How does an antibody grip a surface where oily side chains lie among acidic and basic ones? It has to cover the nonpolar groups while finding partners for the charges and backbone groups that it takes away from water. That is the problem posed by this site on a bacterial BrnT family toxin.

The target sequence: MLDFEWDEQKAALNLAKHGVSLTDASAVFKDPFAFDTEDRSMDYGEIRRRIIGLGNGRFLTVIYTERGETIRLISARKATPAERREYEDARW

The starting antibody Fv: VH: QVQLVQSGAEVKKPGASVKVSCKASGYTFTKSNIHWVRQAPGQGLEWMGTIYVKSGSTNYAQKFQGRVSMTRDTSTSTVYMELSSLRYEDTAVYYCAREARYDDSSSSSSSAGTFVYWGQGTLVTVSS VL: QSVLTQPASVSGSPGQSITISCTGTSSDVVSLDYVSWYQQHPGKAPKLMIYEVSKRPSGVSSRFSGSKSGNTASLTISGLQAEDEADYYCFSLGFRGRMVFGGGTKLTVL

Modelled complex:
């Protein structure tokens, strides 16, 4: 069973900036075809992961890290066209 | 006809790394993903991870995160799995397996979890 | 440990039917809609027998069938033959595009 956590101040900023609540974004983790890879776009000082998936009828990109068995959500936004293509290409 | 041919058996010491190759033929290499599955002696099958061949992106089982690296070379139609910091319990047969495509089955609606084509397996022995 | 639980062994006589179960735990199994089953003879790579719960690949005998009910998938082998003696693994999708094998079931034909 997956447990989620996040910083509430950062969640509020994410909602204001991207129009995506982290509560709703957690739904991508139930997408069995989610495209989940290590996020190496920046050096974060920790391993971060990028998951692209379908959540509540929208393709979302969620940045997260693992804290033991808990999933810590960092940010979420609408997937870009390139990210949607990554998801579609991986699916088959 | 689809074929996956793996590199030969390896003997390694604890702490070393091993890199196993899997050469694909008989299909368009970038149109199907490759998975790695291992099996310790007398034990069951264990999924290690996926390489998404078109993009080169990977998704690893939690257990192997930080120790495994999967790559591909599109010019030679070959995928590689490298496992570092080897331990005795890493002694196993390592398989590459290809996901099915629509053209492999007229009734398939998804390729996920459908490994029709397997390599012959590569025995990696970790011994002092 | 495997999040898909199979019996360690099952046995049957030639001509009988047997069923191998695969039960998902609530913590790691997202859906059993994509369960597949693999047969493995000693020293050989696994062979796909069933995919998407109940579909058979080309070349697999109709004696093999699959089903699910609730959080349990089942492989049924009818008309058991000596060559069916092998290890059988269920396999399913977990979270985040990660995948999992069941622990395996040794089928003995007596």
């Amino acid at each position: 069973m997956l447990d989620f956590e996040w910083d509430e101040q950062k969640a509020a900023l994410n909602l204001a900036k991207h129009g995506v609540s982290l509560t709703d974004a957690s739904a991508v983790f139930k997408d069995p075809f989610a495209f989940d890879t290590e996020d190496r776009s920046m050096d974060y000082g920790e391993i971060r992961r990028r998951i692209i998936g379908l959540g509540n009828g929208r393709f979302l990109t969620v940045i997260y890290t693992e804290r033991g068995e808990t999933i810590r959500l960092i940010s979420a936004r609408k997937a870009t066209p390139a990210e949607r293509r990554e998801y579609e290409d991986a699916r088959w | 006809q689809v074929q996956l041919v793996q590199s030969g058996a390896e003997v390694k010491k604890p702490g070393a790394s091993v890199k196993v190759s899997c050469k694909a033929s008989g299909y368009t290499f970038t149109k199907s993903n490759i998975h790695w599955v291992r099996q310790a002696p007398g034990q069951g099958l264990e999924w290690m991870g996926t390489i998404y061949v078109k993009s080169g992106s990977t998704n690893y089982a939690q257990k192997f995160q930080g120790r495994v690296s999967m790559t591909r070379d599109t010019s030679t139609s070959t995928v590689y799995m490298e496992l570092s910091s080897l331990r005795y319990e890493d002694t196993a047969v390592y398989y590459c397996a290809r996901e099915a495509r629509y053209d492999d089955s007229s009734s398939s609606s998804s390729s996920a979890g459908t490994f029709v084509y397997w390599g012959q397996g590569t025995l990696v022995t970790v011994s002092s | 440990q495997s999040v898909l639980t199979q019996p360690a062994s099952v046995s049957g006589s030639p001509g009988q039917s047997i069923t191998i179960s695969c039960t998902g735990t609530s913590s790691d199994v997202v859906s059993l809609d994509y369960v597949s089953w693999y047969q493995q003879h000693p020293g050989k790579a696994p062979k796909l027998m069933i995919y998407e719960v109940s579909k058979r690949p080309s070349g697999v005998s109709s004696r093999f069938s699959g089903s699910k009910s609730g959080n349990t998938a089942s492989l049924t082998i009818s008309g058991l033959q000596a060559e069916d003696e092998a290890d059988y693994y269920c396999f399913s999708l977990g979270f985040r595009g990660r995948m999992v094998f069941g622990g395996g079931t040794k089928l003995t034909v007596l």

Binder residues carry H: for the heavy chain or L: for the light chain and are numbered sequentially along each, while target residues have no prefix. Every structure and binding change here is a computer prediction, not an observation. Each round alters the reference, the best design so far, and its changes are kept only if the variant does better.

Do H:T58S, L:V30E and L:L93V together give a gain in affinity? No, they reduce predicted affinity. In the reference, L:Leu93 rests against Pro32 and Phe33, whereas H:Thr58 only grazes the target and L:Val30 makes no lasting contact. A shorter valine may fall short of that nonparsed patch, but the variant cannot be placed reliably enough to tell.

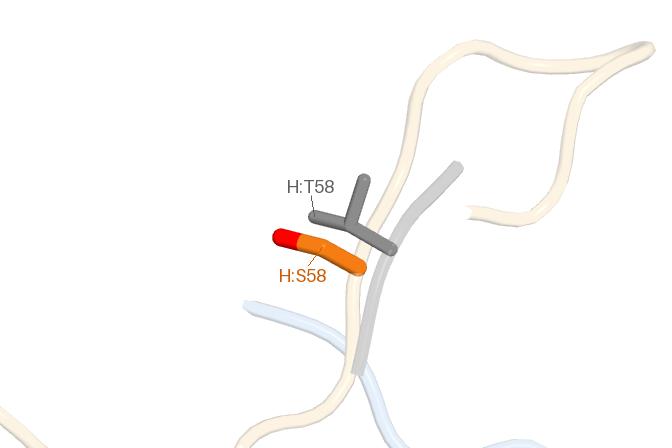
H:T58S, with no target residue near enough to draw; close-ups show old side chains in gray, new ones in orange and target residues in blue. Here and below, any dashes link polar atoms that lie close in one sampled model; the text goes by what most predictions agree on, which may be fewer bonds.

Would you expect L:R96K with L:R98Y to loosen the binder's hold? Yes, the modelled hold loosens greatly. L:Arg96 lies against Phe29, Asp36, Ile51 and Ile71, and both arginines form salt bridges with Glu66. The new contacts are uncertain. Lysine keeps the charge but lacks arginine's flat, branched tip, and tyrosine is neutral, so either change could weaken the pairing with Glu66.

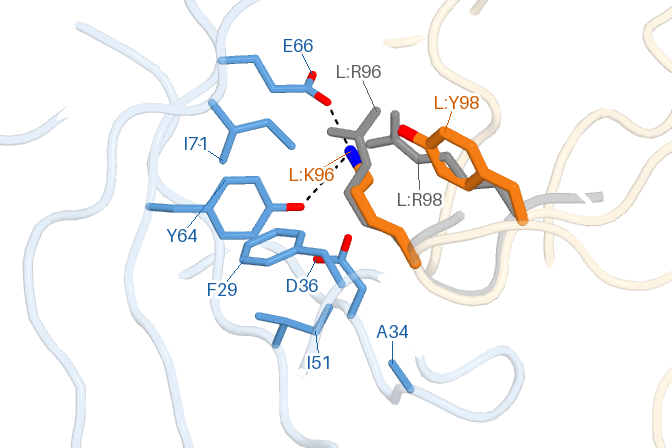
L:R96K and L:R98Y with target residues including Phe29, Asp36, Glu66 and Ile71.

Is H:S111E with L:G97Y harmful or helpful to the complex? Very harmful, by prediction. H:Ser111 sits against Trp92, and L:Gly97 brushes Pro32 and Ala34. No dependable structure emerges, but a bulky ring in place of glycine might distort the loop between the two arginines, and glutamate might be costly to bury beside tryptophan.

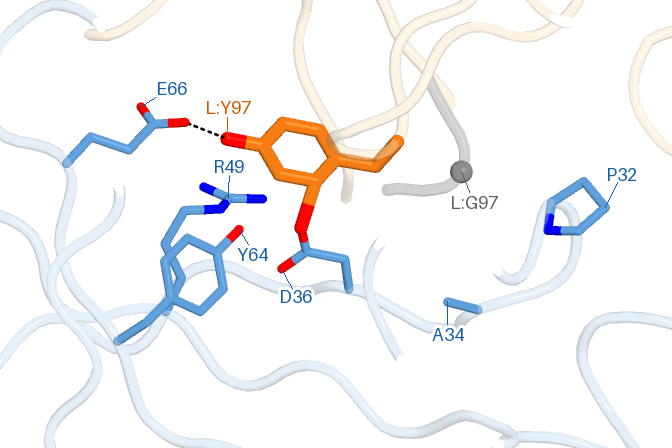
L:G97Y with target residues including Pro32, Ala34 and Asp36.

Suppose we can afford only variants that improve binding. Does the one with H:S109Y, H:F115L and L:F95E qualify? It doesn't; computed binding goes down. H:Ser109 just reaches Trp92, L:Phe95 skims Leu2 and Phe29, and H:Phe115 has no steady partner on the target. Such faint contacts do not explain the loss, and the variant's own are unresolved.

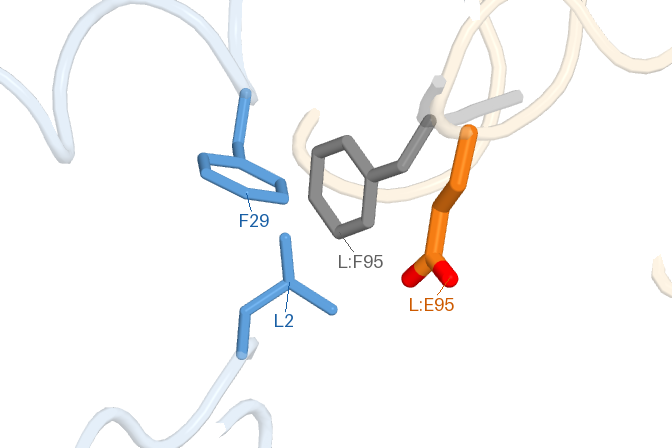
L:F95E beside the target's Leu2 and Phe29.

Is the variant with H:N59K, H:R101S and L:F95I an improvement or a regression? A predicted regression. H:Asn59 touches Asp36 and hydrogen-bonds to Arg49, while H:Arg101 leans on Trp92 and bonds to its backbone. Lysine may repel Arg49, and serine may be too short to reach Trp92. With no trustworthy placement, neither idea can be separated from the change at the lightly engaged L:Phe95.

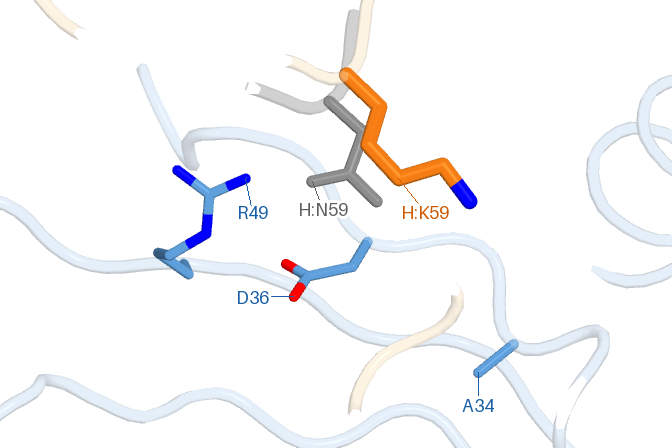
H:N59K with the target's Ala34, Asp36 and Arg49.

Do H:S57L, L:R96L and L:R98H raise affinity? No, predicted affinity drops sharply. H:Ser57 normally contacts Thr37, and the arginines supply the salt bridges to Glu66. Where the variant sits is unclear, but leucine cannot form such a bridge and histidine is mostly uncharged at neutral pH, so lost charge pairing is a plausible cause.

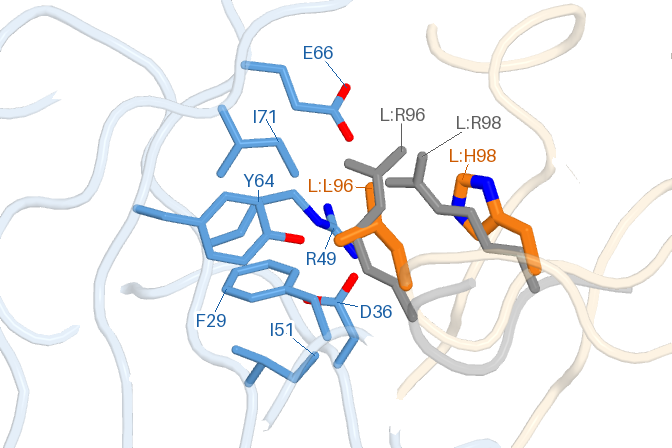
L:R96L and L:R98H with target residues including Phe29, Arg49 and Glu66.

Should H:S109W with L:R96Y loosen the hold? Yes, and the predicted loosening is large. Tyrosine could offer nonpolar surface to Phe29, Ile51 and Ile71, but no charge to Glu66. L:Arg98 remains this time, which suggests that it cannot stand in for L:Arg96. However, the new geometry is unsettled, and a bulky H:Trp109 near Trp92 may share the blame.

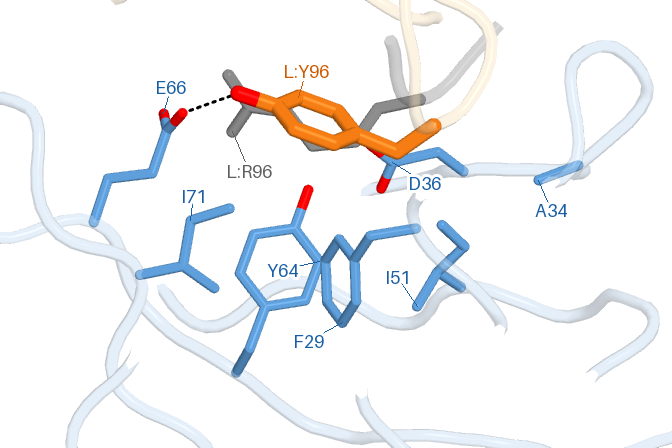
L:R96Y with target residues including Phe29, Ile51, Glu66 and Ile71.

Do H:Y52R, H:S57I and H:T58F help the complex or harm it? They are predicted to harm it. H:Tyr52 covers Phe35 and Ala90, whereas arginine keeps only Ala90. H:Ile57 meets Phe35 where serine met Thr37, and H:Phe58 stays marginal. The hydrogen bonds from H:Asn33 to the Ala90 backbone and from H:Asn59 to Arg49 also disappear. The isoleucine contact apparently cannot repay these losses.

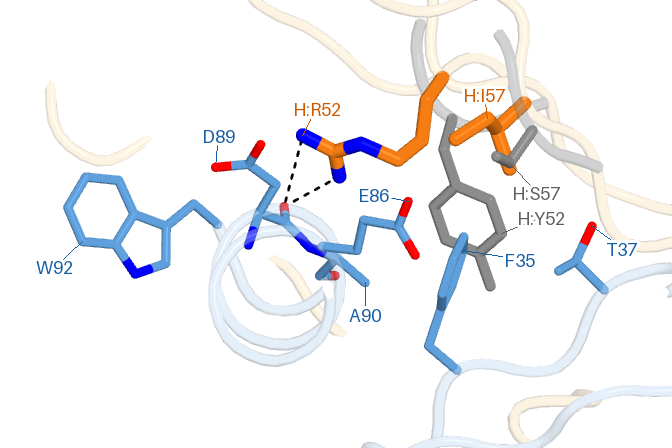
H:Y52R and H:S57I with target residues including Phe35, Thr37 and Ala90.

If only better binding earns a place, do H:T58S, L:S27N and L:Y34R qualify? They don't; binding is expected to fall. Of the original residues, only L:Tyr34 has a firm contact, against Phe33. Replacing that aromatic pairing with a charged side chain is the likeliest cost, though the variant has no clear binding position to confirm it.

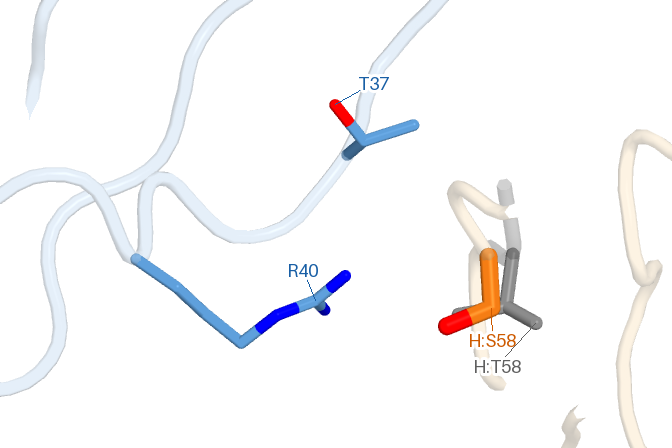
H:T58S with the target's Thr37 and Arg40.

Are H:S57E, H:T58L and H:R101W a step forward or back from the reference? A step back in modelled binding. H:Ser57 contacts Thr37, with H:Thr58 at the fringe, and H:Arg101 bonds to the Trp92 backbone. The replacements cannot be located with confidence. Tryptophan may fail to reproduce that bond, and glutamate may be unwelcome near the acidic Asp36 and Glu38.

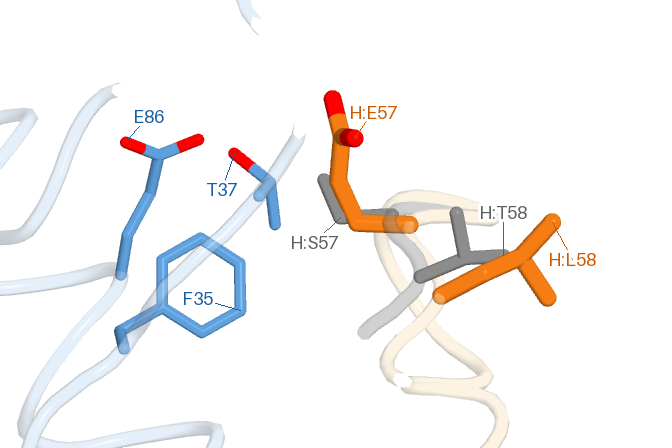
H:S57E and H:T58L with the target's Phe35, Thr37 and Glu86.

Is there affinity to be gained from H:S57Y, H:S109F and L:L93D? No, computed affinity falls steeply. Aspartate puts a charge where L:Leu93 meets Pro32 and Phe33, neither of which can compensate it for lost water. The new rings could also crowd Thr37 and Trp92, the serines' neighbours. Both readings are inferences, since the variant's arrangement is uncertain.

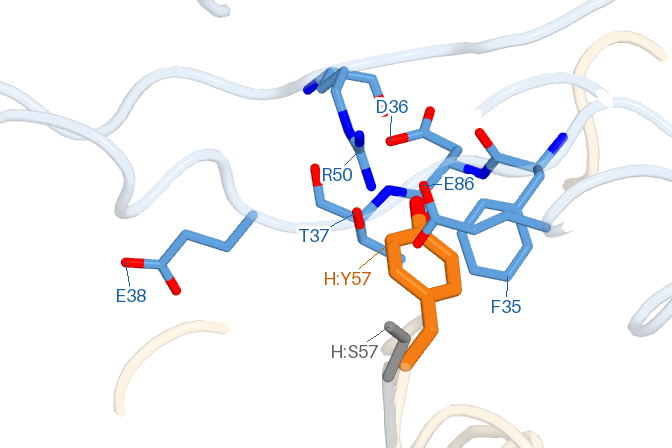
H:S57Y, with the variant laid onto the earlier design's pose, near target residues including Phe35, Thr37 and Glu38.

Would you expect H:S32N, H:E99Q and H:Y102I to loosen the hold? No, the predicted hold tightens greatly, and this variant becomes the reference. H:Glu99 hardly reaches Ala90, but glutamine hydrogen-bonds to its backbone, and H:Ser111 gains a backbone-to-backbone bond with Arg91. H:Ile102 gives up the tyrosine's contact with Trp92, while H:Asn32, like the serine, has no steady contact. An amide can donate a hydrogen bond to a backbone carbonyl where a carboxylate cannot, so removing the charge is an attractive explanation, although no change is tested alone.

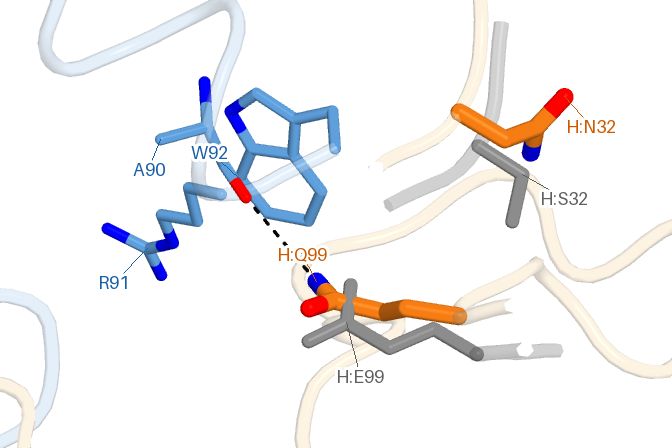
H:E99Q and H:S32N with the target's Ala90, Arg91 and Trp92.

Are H:S111F, L:D28Y and L:Y34M harmful or helpful to this new reference? Harmful, in the prediction. H:Phe111 reaches Phe33 but forfeits the serine's hydrogen bonds to the Arg91 backbone. L:Met34 keeps Phe33 but loses Pro32, which the tyrosine now also covers, and L:Arg96 parts from Tyr64. There are gains too: L:Tyr28 meets Met1, and H:Asn33 lies against Trp92 and bonds to its backbone. New contacts evidently need not outweigh those surrendered.

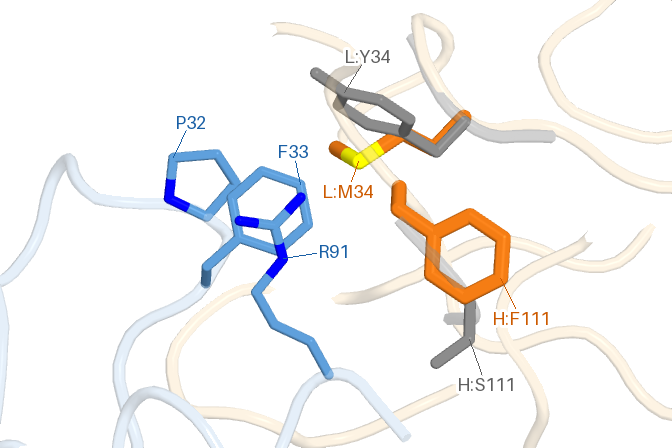
H:S111F and L:Y34M, with the old binder laid onto the new pose, beside the target's Pro32, Phe33 and Arg91.

On a budget reserved for better binders, does H:Q99T with H:A112P qualify? It does; predicted binding goes up, and both changes join the reference. Proline presses against Phe33 and Arg91, which alanine only brushed, and may also stiffen the loop. Threonine loses the glutamine's bond to Ala90 and merely grazes Arg91 and Trp92. That bond is therefore dispensable here, and being uncharged may matter more. H:Asn32 and H:Asn33 now settle against Trp92, the latter adding a backbone-to-backbone bond. Meanwhile H:Asn59 loses its bond to Arg49, H:Ser110 leaves Phe33, and H:Ser111 loses its backbone pairing with Arg91.

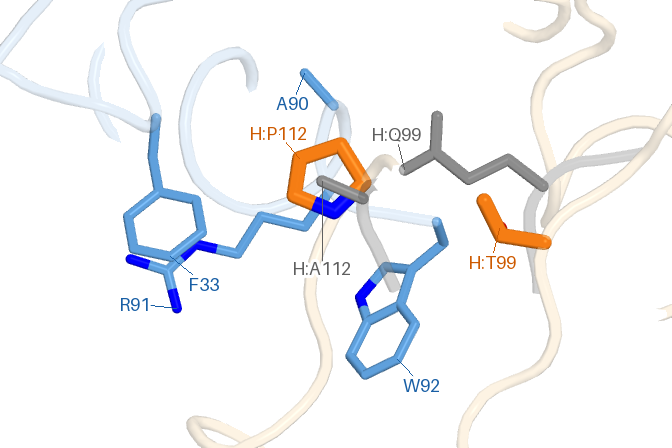
H:Q99T and H:A112P with the target's Phe33, Ala90, Arg91 and Trp92.

Do H:N59V, H:R101Q and H:S110G amount to an improvement or a regression? A regression in computed binding. H:Arg101 and H:Ser110 both lie against Trp92, but glutamine scarcely touches it and glycine loses contact. H:Val59 is as peripheral as the asparagine has become. H:Ile102 and H:Pro112 pick up Trp92, while H:Tyr52 loses Thr37 and L:Arg96 loses Tyr64, suggesting a rearranged and poorer fit.

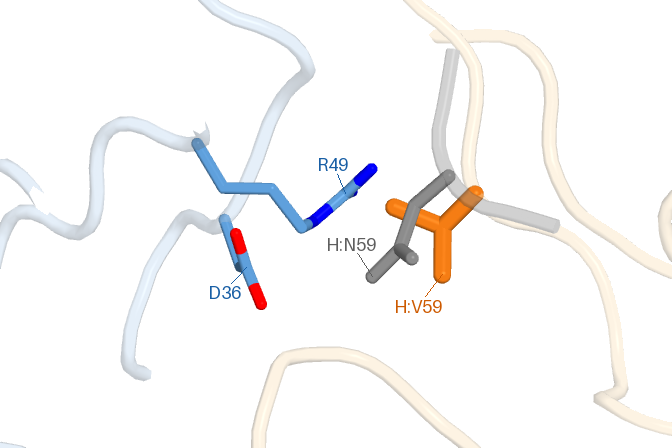
H:N59V with the target's Asp36 and Arg49.

Is H:Y52T with L:Y34W a gain-of-affinity pair? No, it greatly reduces predicted affinity. H:Tyr52 spans Phe35, Thr37 and Ala90, whereas threonine contacts only Asp89. L:Trp34 keeps Phe33 but not Pro32. Elsewhere, H:Asn32 loses Trp92, L:Ser27 loses Met1 and L:Val30 loses Pro32. New hydrogen bonds to Asp89 and Thr37, and a contact between H:Ser57 and Phe35, seem unable to replace so much packing.

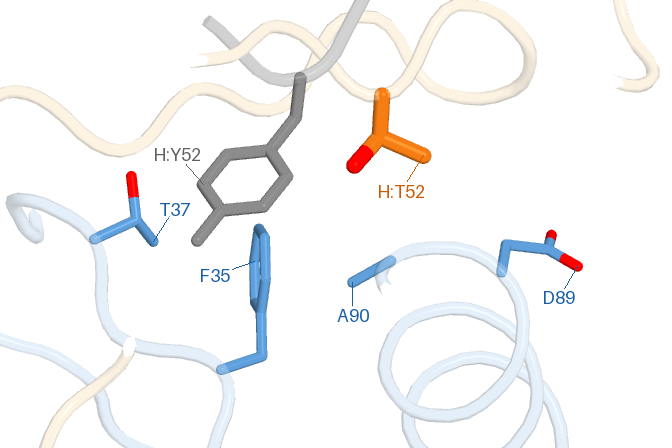
H:Y52T with the target's Phe35, Thr37, Asp89 and Ala90.

The best design overall comes from round fourteen and differs from the start by H:S32N, H:E99T, H:Y102I and H:A112P. It is predicted to bind far better than the start, with moderate confidence in the modelled interface.

Its sequence: VH: QVQLVQSGAEVKKPGASVKVSCKASGYTFTKNNIHWVRQAPGQGLEWMGTIYVKSGSTNYAQKFQGRVSMTRDTSTSTVYMELSSLRYEDTAVYYCARTARIDDSSSSSSSPGTFVYWGQGTLVTVSS VL: QSVLTQPASVSGSPGQSITISCTGTSSDVVSLDYVSWYQQHPGKAPKLMIYEVSKRPSGVSSRFSGSKSGNTASLTISGLQAEDEADYYCFSLGFRGRMVFGGGTKLTVL

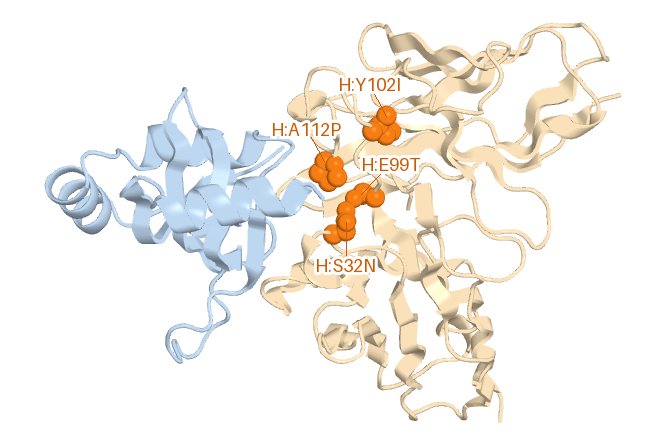
The final complex, with the target in pale blue, the binder in pale orange and side chains that differ from the start as orange spheres.

What, then, does this target want from a binder? Because the changes always come in groups, each preference is an inference. On the light chain, the predictions favor L:Arg96, which combines packing against Phe29, Tyr64 and Ile71 with a salt bridge to Glu66; every variant replacing it fares far worse. Over Pro32 and Phe33 they favor the ring of L:Tyr34 and the nonpolar L:Leu93.

On the heavy chain, they favor the aromatic H:Tyr52 across Phe35, Thr37 and Ala90, and the compact H:Pro112 against Phe33 and Arg91 together with the neutral H:Thr99. The target's C-terminal end is held by hydrogen bonds from H:Asn33 to its backbone, with H:Asn32, H:Arg101 and H:Ser110 around Trp92. H:Lys54 pairs with Asp89, though no round tests it.

The predictions discourage putting charges against the Pro32 and Phe33 patch, adding bulk at L:Gly97, and trading away established packing for larger side chains at the rim. They favor keeping the nonpolar patches covered and offering hydrogen-bond partners to the backbone at the target's tail.